# Substitutions in a nanobody designed against a nucleotidyltransferase substrate binding protein

The target is a nucleotidyltransferase substrate binding protein from Gammaproteobacteria.

Target sequence: MTVKDVRWKQRFNHYHNAFHELKESIVLANTRPLSKLEKQGVIQGFEYTFELAWNLLKDYLTFQGHTRLVGSRDTIREAFKRELIMNGEVWMEMIKSRNLVAHAYDREIAEQIYTDIFSLFFSELEMLYVNFLQRSREEEN

Starting nanobody, numbered sequentially along the chain: QVQLQESGGGLVQPGGSLRLSCAASGTSFGRSFMGWYRQAPGKERELVASIISPITTNYAESVEGRFTISRDNVKNTLYLQMNSLKPEDTAMYYCRDNVSGSWGQGTQVTVSS

The two are predicted to dock like this:
């Protein structure tokens, strides 16, 4: 009960769900081409999953005593220093792409974000999921 | 521009094995988003196996447990190990780079006695 109420673990439960919905979209794209509407859904799913990802990192670092984290950039820098993530440059590209989602009505911007989700971002979001799944199990004991 | 070339197909008896190779050039092969597809005569092309990420693969139900997808980043080559082959596995097999959407030319696999 008290462990279930720990903020980063509550955030991780939401991240778990968002990540798996995004993964289902990636799997679908392997079986058939996605429609324009479905590609927009992937982009929205990425944005939502990424927001949960960096806030998970922030909540975890805050739980560990790091209280001066303000936004995604400083949170990701600290997560990289603490080896919670390994590919800091890809995470900085996710920040840039997250900020471009508001412009995804532009075909060229949408296609670039969509391509980068599959080629760069999904694997980093998956590694975060695996890392924190392990951490959530260890701290339950 | 991505160039893909499949090889390793052939004629094999039921229960036999084949290993398909897909040599890739002109792209960053280290990205994890490639797959094997097959097309039997008169059928639509279907997914057989894909690498989605460094730790996640996806298999068609009909081949799970019999086929294994892998890659060699040094050789820029995607592999499909096909074991316990059945006549229904007879098809033209294609490699695809799912980032660019590029296809190889295919390699024929025929399973018959």
């Amino acid at each position: 009960m008290t462990v279930k109420d720990v903020r980063w673990k509550q955030r991780f439960n939401h991240y778990h769900n968002a990540f798996h919905e995004l993964k289902e979209s990636i799997v679908l794209a392997n079986t058939r081409p996605l429609s324009k509407l479905e590609k927009q859904g992937v982009i929205q799913g990425f944005e939502y999953t990424f927001e949960l990802a960096w806030n998970l990192l922030k909540d975890y670092l805050t739980f560990q005593g790091h209280t001066r984290l303000v936004g995604s950039r400083d949170t990701i820098r600290e997560a990289f220093k603490r080896e919670l993530i390994m590919n800091g440059e890809v995470w900085m590209e996710m920040i840039k792409s997250r900020n471009l989602v508001a412009h995804a009505y532009d075909r060229e911007i949408a296609e670039q974000i969509y391509t980068d989700i599959f080629s760069l971002f999904f694997s980093e979001l998956e590694m975060l999921y695996v890392n924190f799944l392990q951490r959530s199990r260890e701290e339950e004991n | 521009q991505v160039q893909l070339q499949e090889s390793g197909g052939g004629l094999v008896q039921p229960g036999g094995s084949l290993r398909l190779s897909c040599a890739a050039s002109g792209t960053s092969f280290g990205r994890s988003f490639m797959g094997w597809y097959r097309q039997a005569p008169g059928k639509e092309r279907e997914l057989v196996a894909s690498i989605i990420s460094p730790i996640t693969t996806n298999y068609a139900e009909s081949v799970e447990g019999r086929f294994t997808i892998s890659r060699d980043n040094v050789k820029n080559t995607l592999y499909l190990q096909m074991n316990s082959l059945k006549p229904e596995d007879t098809a033209m097999y294609y490699c695809r780079d799912n980032v660019s959407g590029s296809w190889g030319q295919g390699t024929q696999v025929t399973v018959s006695s």

All structures and binding outcomes here are computational predictions, and none has been measured.

## Round 1

The binder's CDR1 changes from F to Y at position 33, where the phenylalanine lies against target I26, N30 and F118. The variant is inferior by the score to the starting design, which remains the current lead. It cannot be placed reliably on the target, perhaps because the added hydroxyl fits poorly.

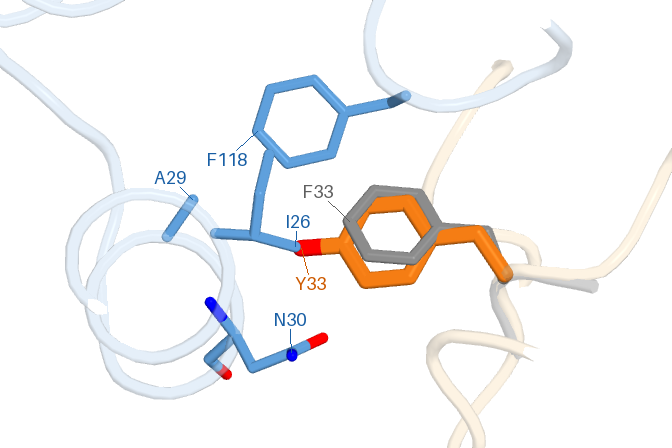
F to Y at binder position 33, with the old side chain gray, the new one orange and target I26, A29, N30 and F118 blue. These views use one predicted model apiece and draw its polar contacts as dashes; the description keeps to bonds found in a majority of the models.

## Round 2

CDR2 takes S to G at position 50 and I to P at position 52. Binder S50 hydrogen-bonds to target N30, and I52 rests on target F122. By the score, the pair is inferior and is dropped. No dependable pose emerges. Losing the hydroxyl or constraining the backbone with proline could each be responsible.

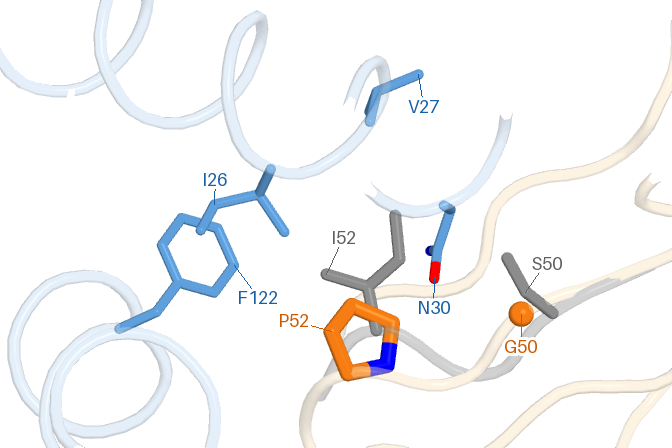
S to G at position 50 and I to P at position 52, with target I26, V27, N30 and F122.

## Round 3

The substitutions are S to I at position 50, I to L at position 52 and S to W at position 53. Binder S50 and S53 hydrogen-bond to target N30 and E126, respectively, while I52 and S53 touch target F122. This variant is inferior by the score and is set aside. Its placement is uncertain, but removing two hydrogen-bonding hydroxyls is a plausible cost.

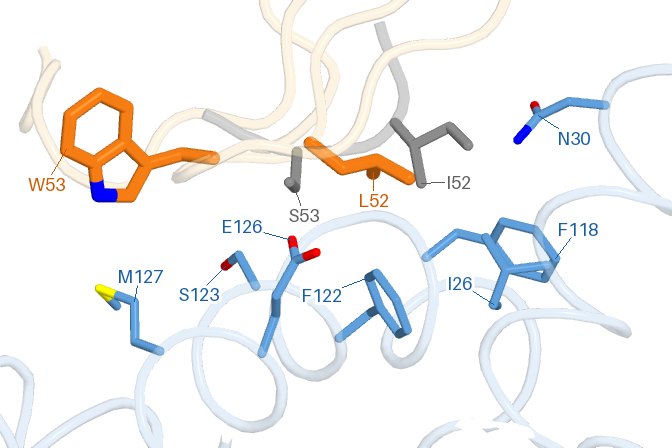
I to L at position 52 and S to W at position 53, near target I26, F122, S123 and E126.

## Round 4

N to Y at position 58 accompanies N to V at position 98. Binder N58, in CDR2, grazes target V27, and N98, in CDR3, hydrogen-bonds to target N30. The result is superior by the score and becomes the current lead. Y58 only brushes target N30, whereas V98 meets target A29 and binder V99 gains contact with target F118. Nonpolar packing by CDR3 may outweigh the lost hydrogen bond, although neither substitution is tested alone.

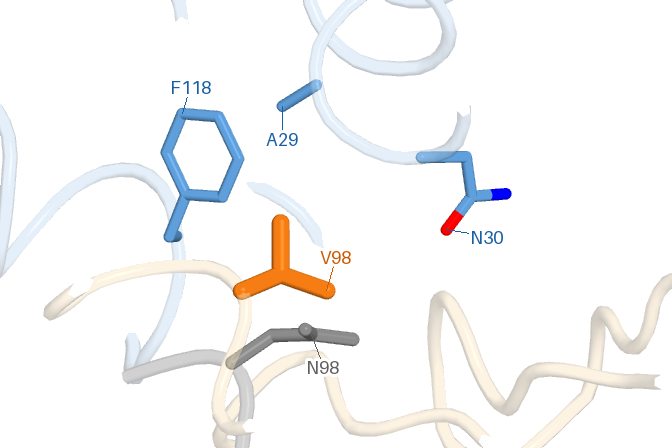
N to V at position 98, with target A29, N30 and F118.

## Round 5

CDR2 receives I to T at position 52 and P to R at position 54, replacing residues that contact target F122 and S123, respectively. Far inferior by the score, the variant leaves the current lead in place. With no reliable pose to inspect, reduced nonpolar contact and a less constrained loop are only possible explanations.

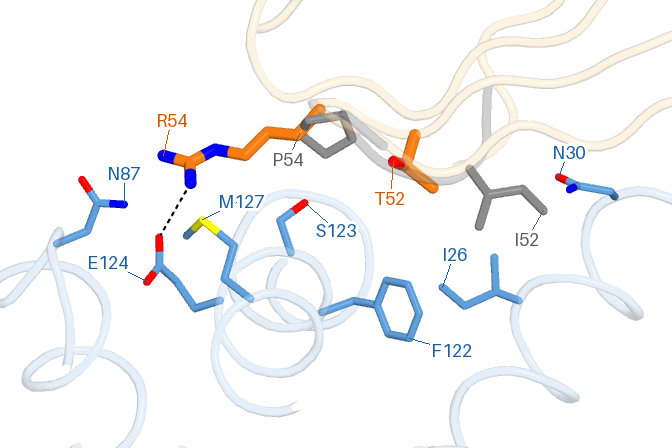
I to T at position 52 and P to R at position 54, near target I26, F122, S123 and E124.

## Round 6

The single substitution is Y to L at position 58, where the tyrosine makes marginal contact with target N30. Leucine proves superior by the score and is carried forward. It sits against target V27 and N30. Binder Y37 and V98 gain packing on target N30 as L47 loses it, and binder I52 reaches target I26. The smaller aliphatic side chain probably lets this face settle against the target helix.

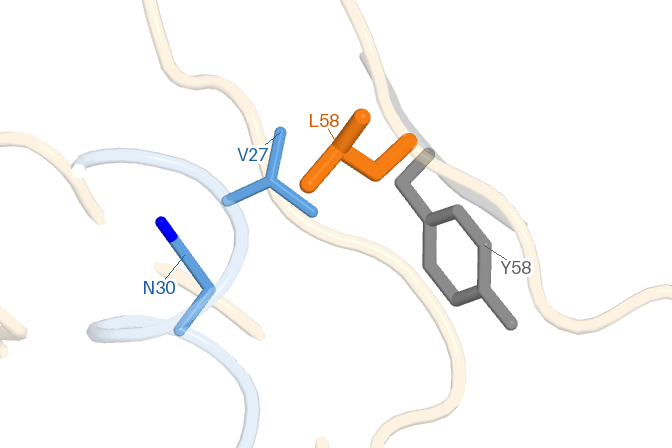
Y to L at position 58, with target V27 and N30.

## Round 7

This round pairs S to Y at position 32 with I to L at position 55. Binder S32 has no consistent target contact, while I55 touches target E126 and M127. The score rates the pair inferior, and it is not kept. Y32 finds no steady partner, and L55 retains only E126, so the lost methionine contact may explain the decline.

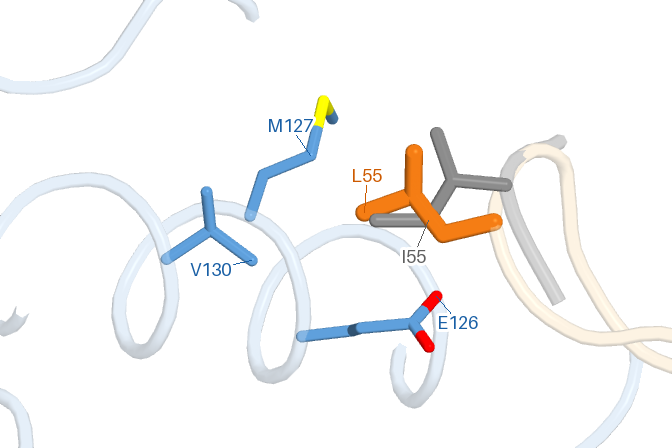
I to L at position 55, with target E126, M127 and V130.

## Round 8

The binder takes R to L at position 31, F to P at position 33 and S to D at position 53. R31 contacts target L120, F33 now lies on target F118 and S119, and S53 touches target F122 and hydrogen-bonds to E126. The combination is far inferior by the score and is discarded. Its pose is unresolved. Aspartate could repel target E126, and proline could distort CDR1.

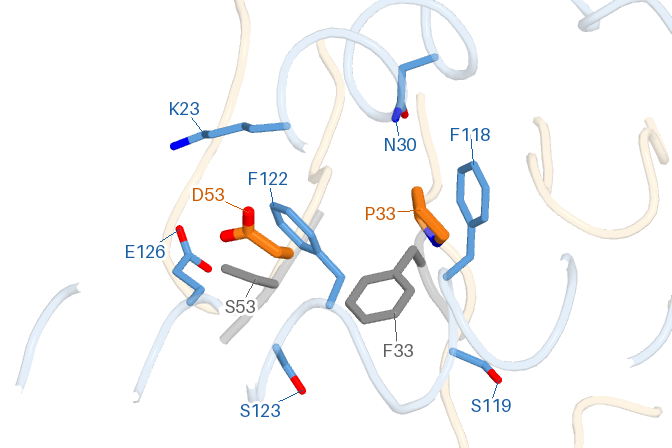
F to P at position 33 and S to D at position 53, near target F118, S119, F122 and E126.

## Round 9

CDR3 changes from V to P at position 99, where valine touches target T115. The variant is inferior by the score, so the current lead stands. P99 contacts target F118 instead, and binder F33 gains contact with target N30 while V98 loses it. Proline may shift the neighboring valine unfavorably in this background.

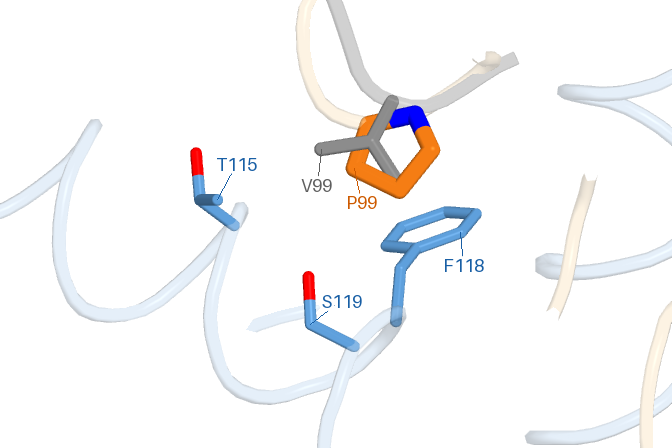
V to P at position 99, with target T115, F118 and S119.

## Round 10

S to Y at position 53 replaces the serine that adjoins target F122 and hydrogen-bonds to target E126. By the score, tyrosine is far inferior, and serine stays. No trustworthy pose is obtained. This isolated change suggests that the site needs a small hydrogen-bonding residue and cannot accommodate a hydroxyl carried on a bulky ring.

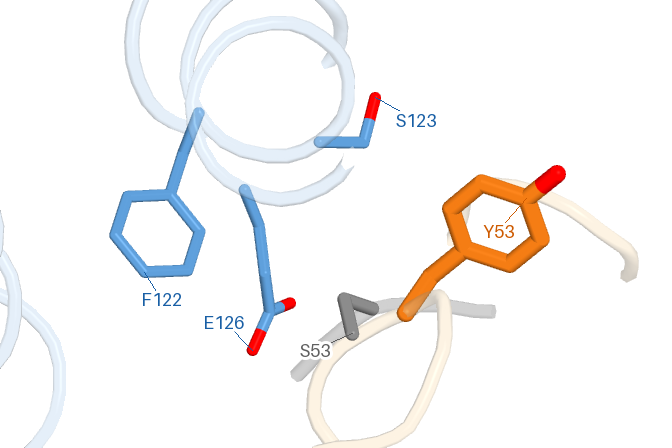
S to Y at position 53, with target F122, S123 and E126.

## Round 11

F to I at position 33 is combined with S to V at position 53. Binder F33 contacts target F118 and S119, and S53 engages target F122 and E126. The variant is far inferior by the score and goes no further. Its contacts cannot be assigned. Valine is fairly small but lacks a hydroxyl, which points to the E126 hydrogen bond, though I33 may also contribute.

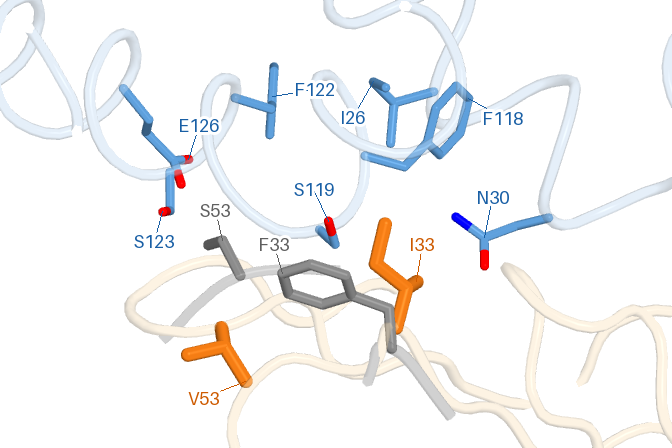
F to I at position 33 and S to V at position 53, near target F118, S119, F122 and E126.

## Round 12

The substitutions are F to N at position 33 and I to L at position 55. Binder F33 rests on target F118 and S119, and I55 on target E126 and M127. Superior by the score, this design becomes the current lead. N33 hydrogen-bonds to target N30, while L55 keeps both of isoleucine's partners. The new amide interaction is a plausible source of the gain, but its effect is not isolated.

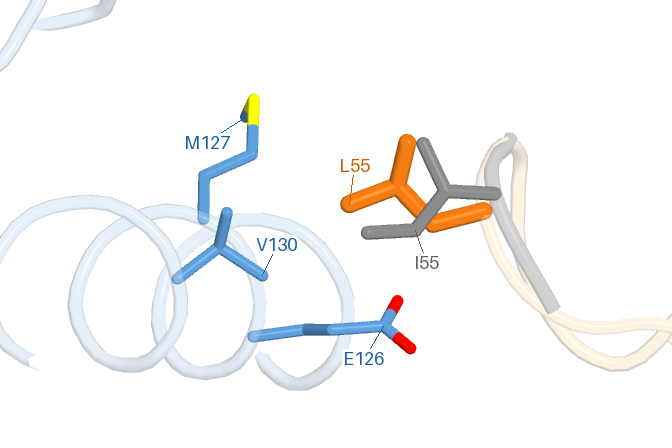
I to L at position 55, beside target E126, M127 and V130.

## Round 13

This round combines S to Y at position 32, P to A at position 54 and V to P at position 99. Binder S32 lacks a steady partner, P54 touches target S123, and V99 touches target T115 and F118. The set is superior by the score, and all three are retained.

Y32 lies against target S123, the A54 backbone hydrogen-bonds to that serine, and P99 keeps valine's contacts. Binder N33 adds a hydrogen bond to the target F118 backbone, while S53 and L55 reach target S123 and V130, respectively. Replacing P54 frees a backbone NH, which may help CDR2 seat more closely. Y32 and P99 appeared earlier in inferior variants, so they may depend on context or simply be tolerated here.

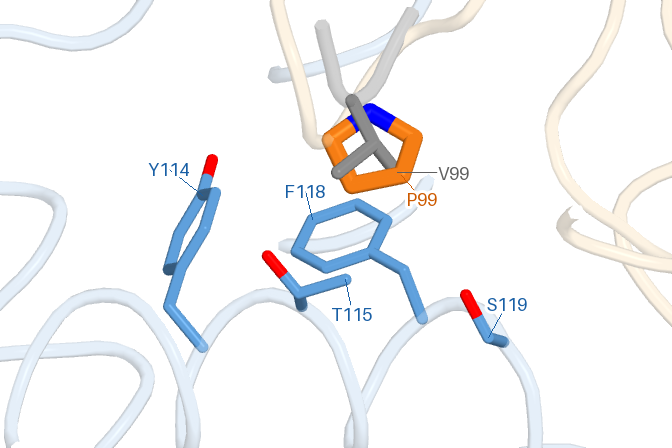
V to P at position 99, with target Y114, T115, F118 and S119.

## Round 14

The changes are I to L at position 52, S to L at position 53 and V to L at position 98. Binder I52 contacts target I26 and F122; S53 engages target F122, S123 and E126; and V98 meets target A29, N30 and F118. The score marks this variant far inferior, and the current lead is kept. No pose is predicted with confidence. Crowding and loss of the serine's hydrogen bond are likely causes.

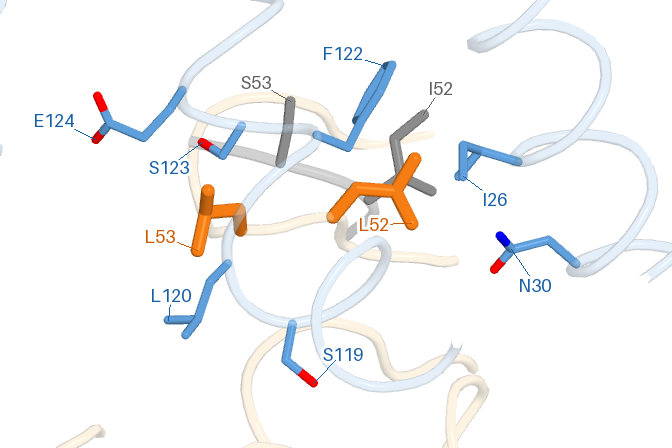
I to L at position 52 and S to L at position 53, laid onto the earlier design's pose near target I26, F122 and S123.

## Round 15

Y to V at position 32 is paired with L to T at position 58. Binder Y32 leans on target S123, and L58 on target V27 and N30. The pair is far inferior by the score and is not adopted. V32 only skims target F118, S119 and S123, and T58 has no consistent contact. Binder N33 loses its bond to the target F118 backbone, while Y37 and I52 lose packing on target N30 and F122, respectively. The shorter side chains appear to loosen the wider interface.

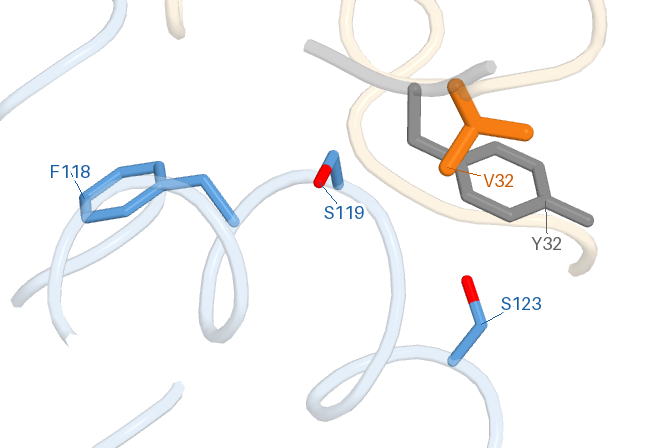
Y to V at position 32, with target F118, S119 and S123.

## Final design and target preferences

The best design is that of round 13, which is far superior to the start by the score and has a confidently predicted interface. It differs from the start by carrying Y32, N33, A54, L55, L58, V98 and P99.

Final sequence: QVQLQESGGGLVQPGGSLRLSCAASGTSFGRYNMGWYRQAPGKERELVASIISALTTLYAESVEGRFTISRDNVKNTLYLQMNSLKPEDTAMYYCRDVPSGSWGQGTQVTVSS

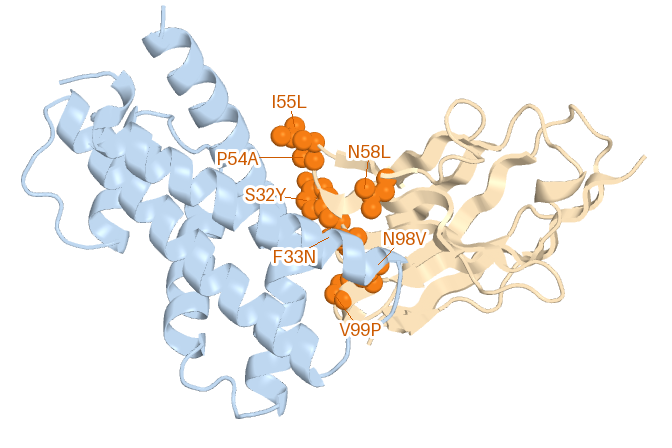
The final complex, with the target pale blue, the binder pale orange and side chains that differ from the start as orange spheres.

The predictions favor a binder that supplies hydrogen bonds around target N30 and E126. Binder N33 and S50 bond to N30, and framework Y37 to its backbone, while the small hydroxyl side chains of binder S53 and T56 serve E126. Further bonds join the binder A54 backbone to target S123, and binder N33 and R96 to the backbones of target F118 and A29, respectively.

Around these polar contacts, the predictions favor moderately sized nonpolar side chains: I52 on target I26 and F122, L55 on target M127 and V130, L58 on target V27, and V98 and P99 around target F118. Binder Y32 covers target S123.

They disfavor tyrosine at binder position 33 and shortening positions 32 and 58 together. Every variant that replaces I52 is inferior, although each also carries other substitutions. The clearest change to avoid is replacing S53, since variants with aromatic, aliphatic or acidic residues there are all predicted to bind less well.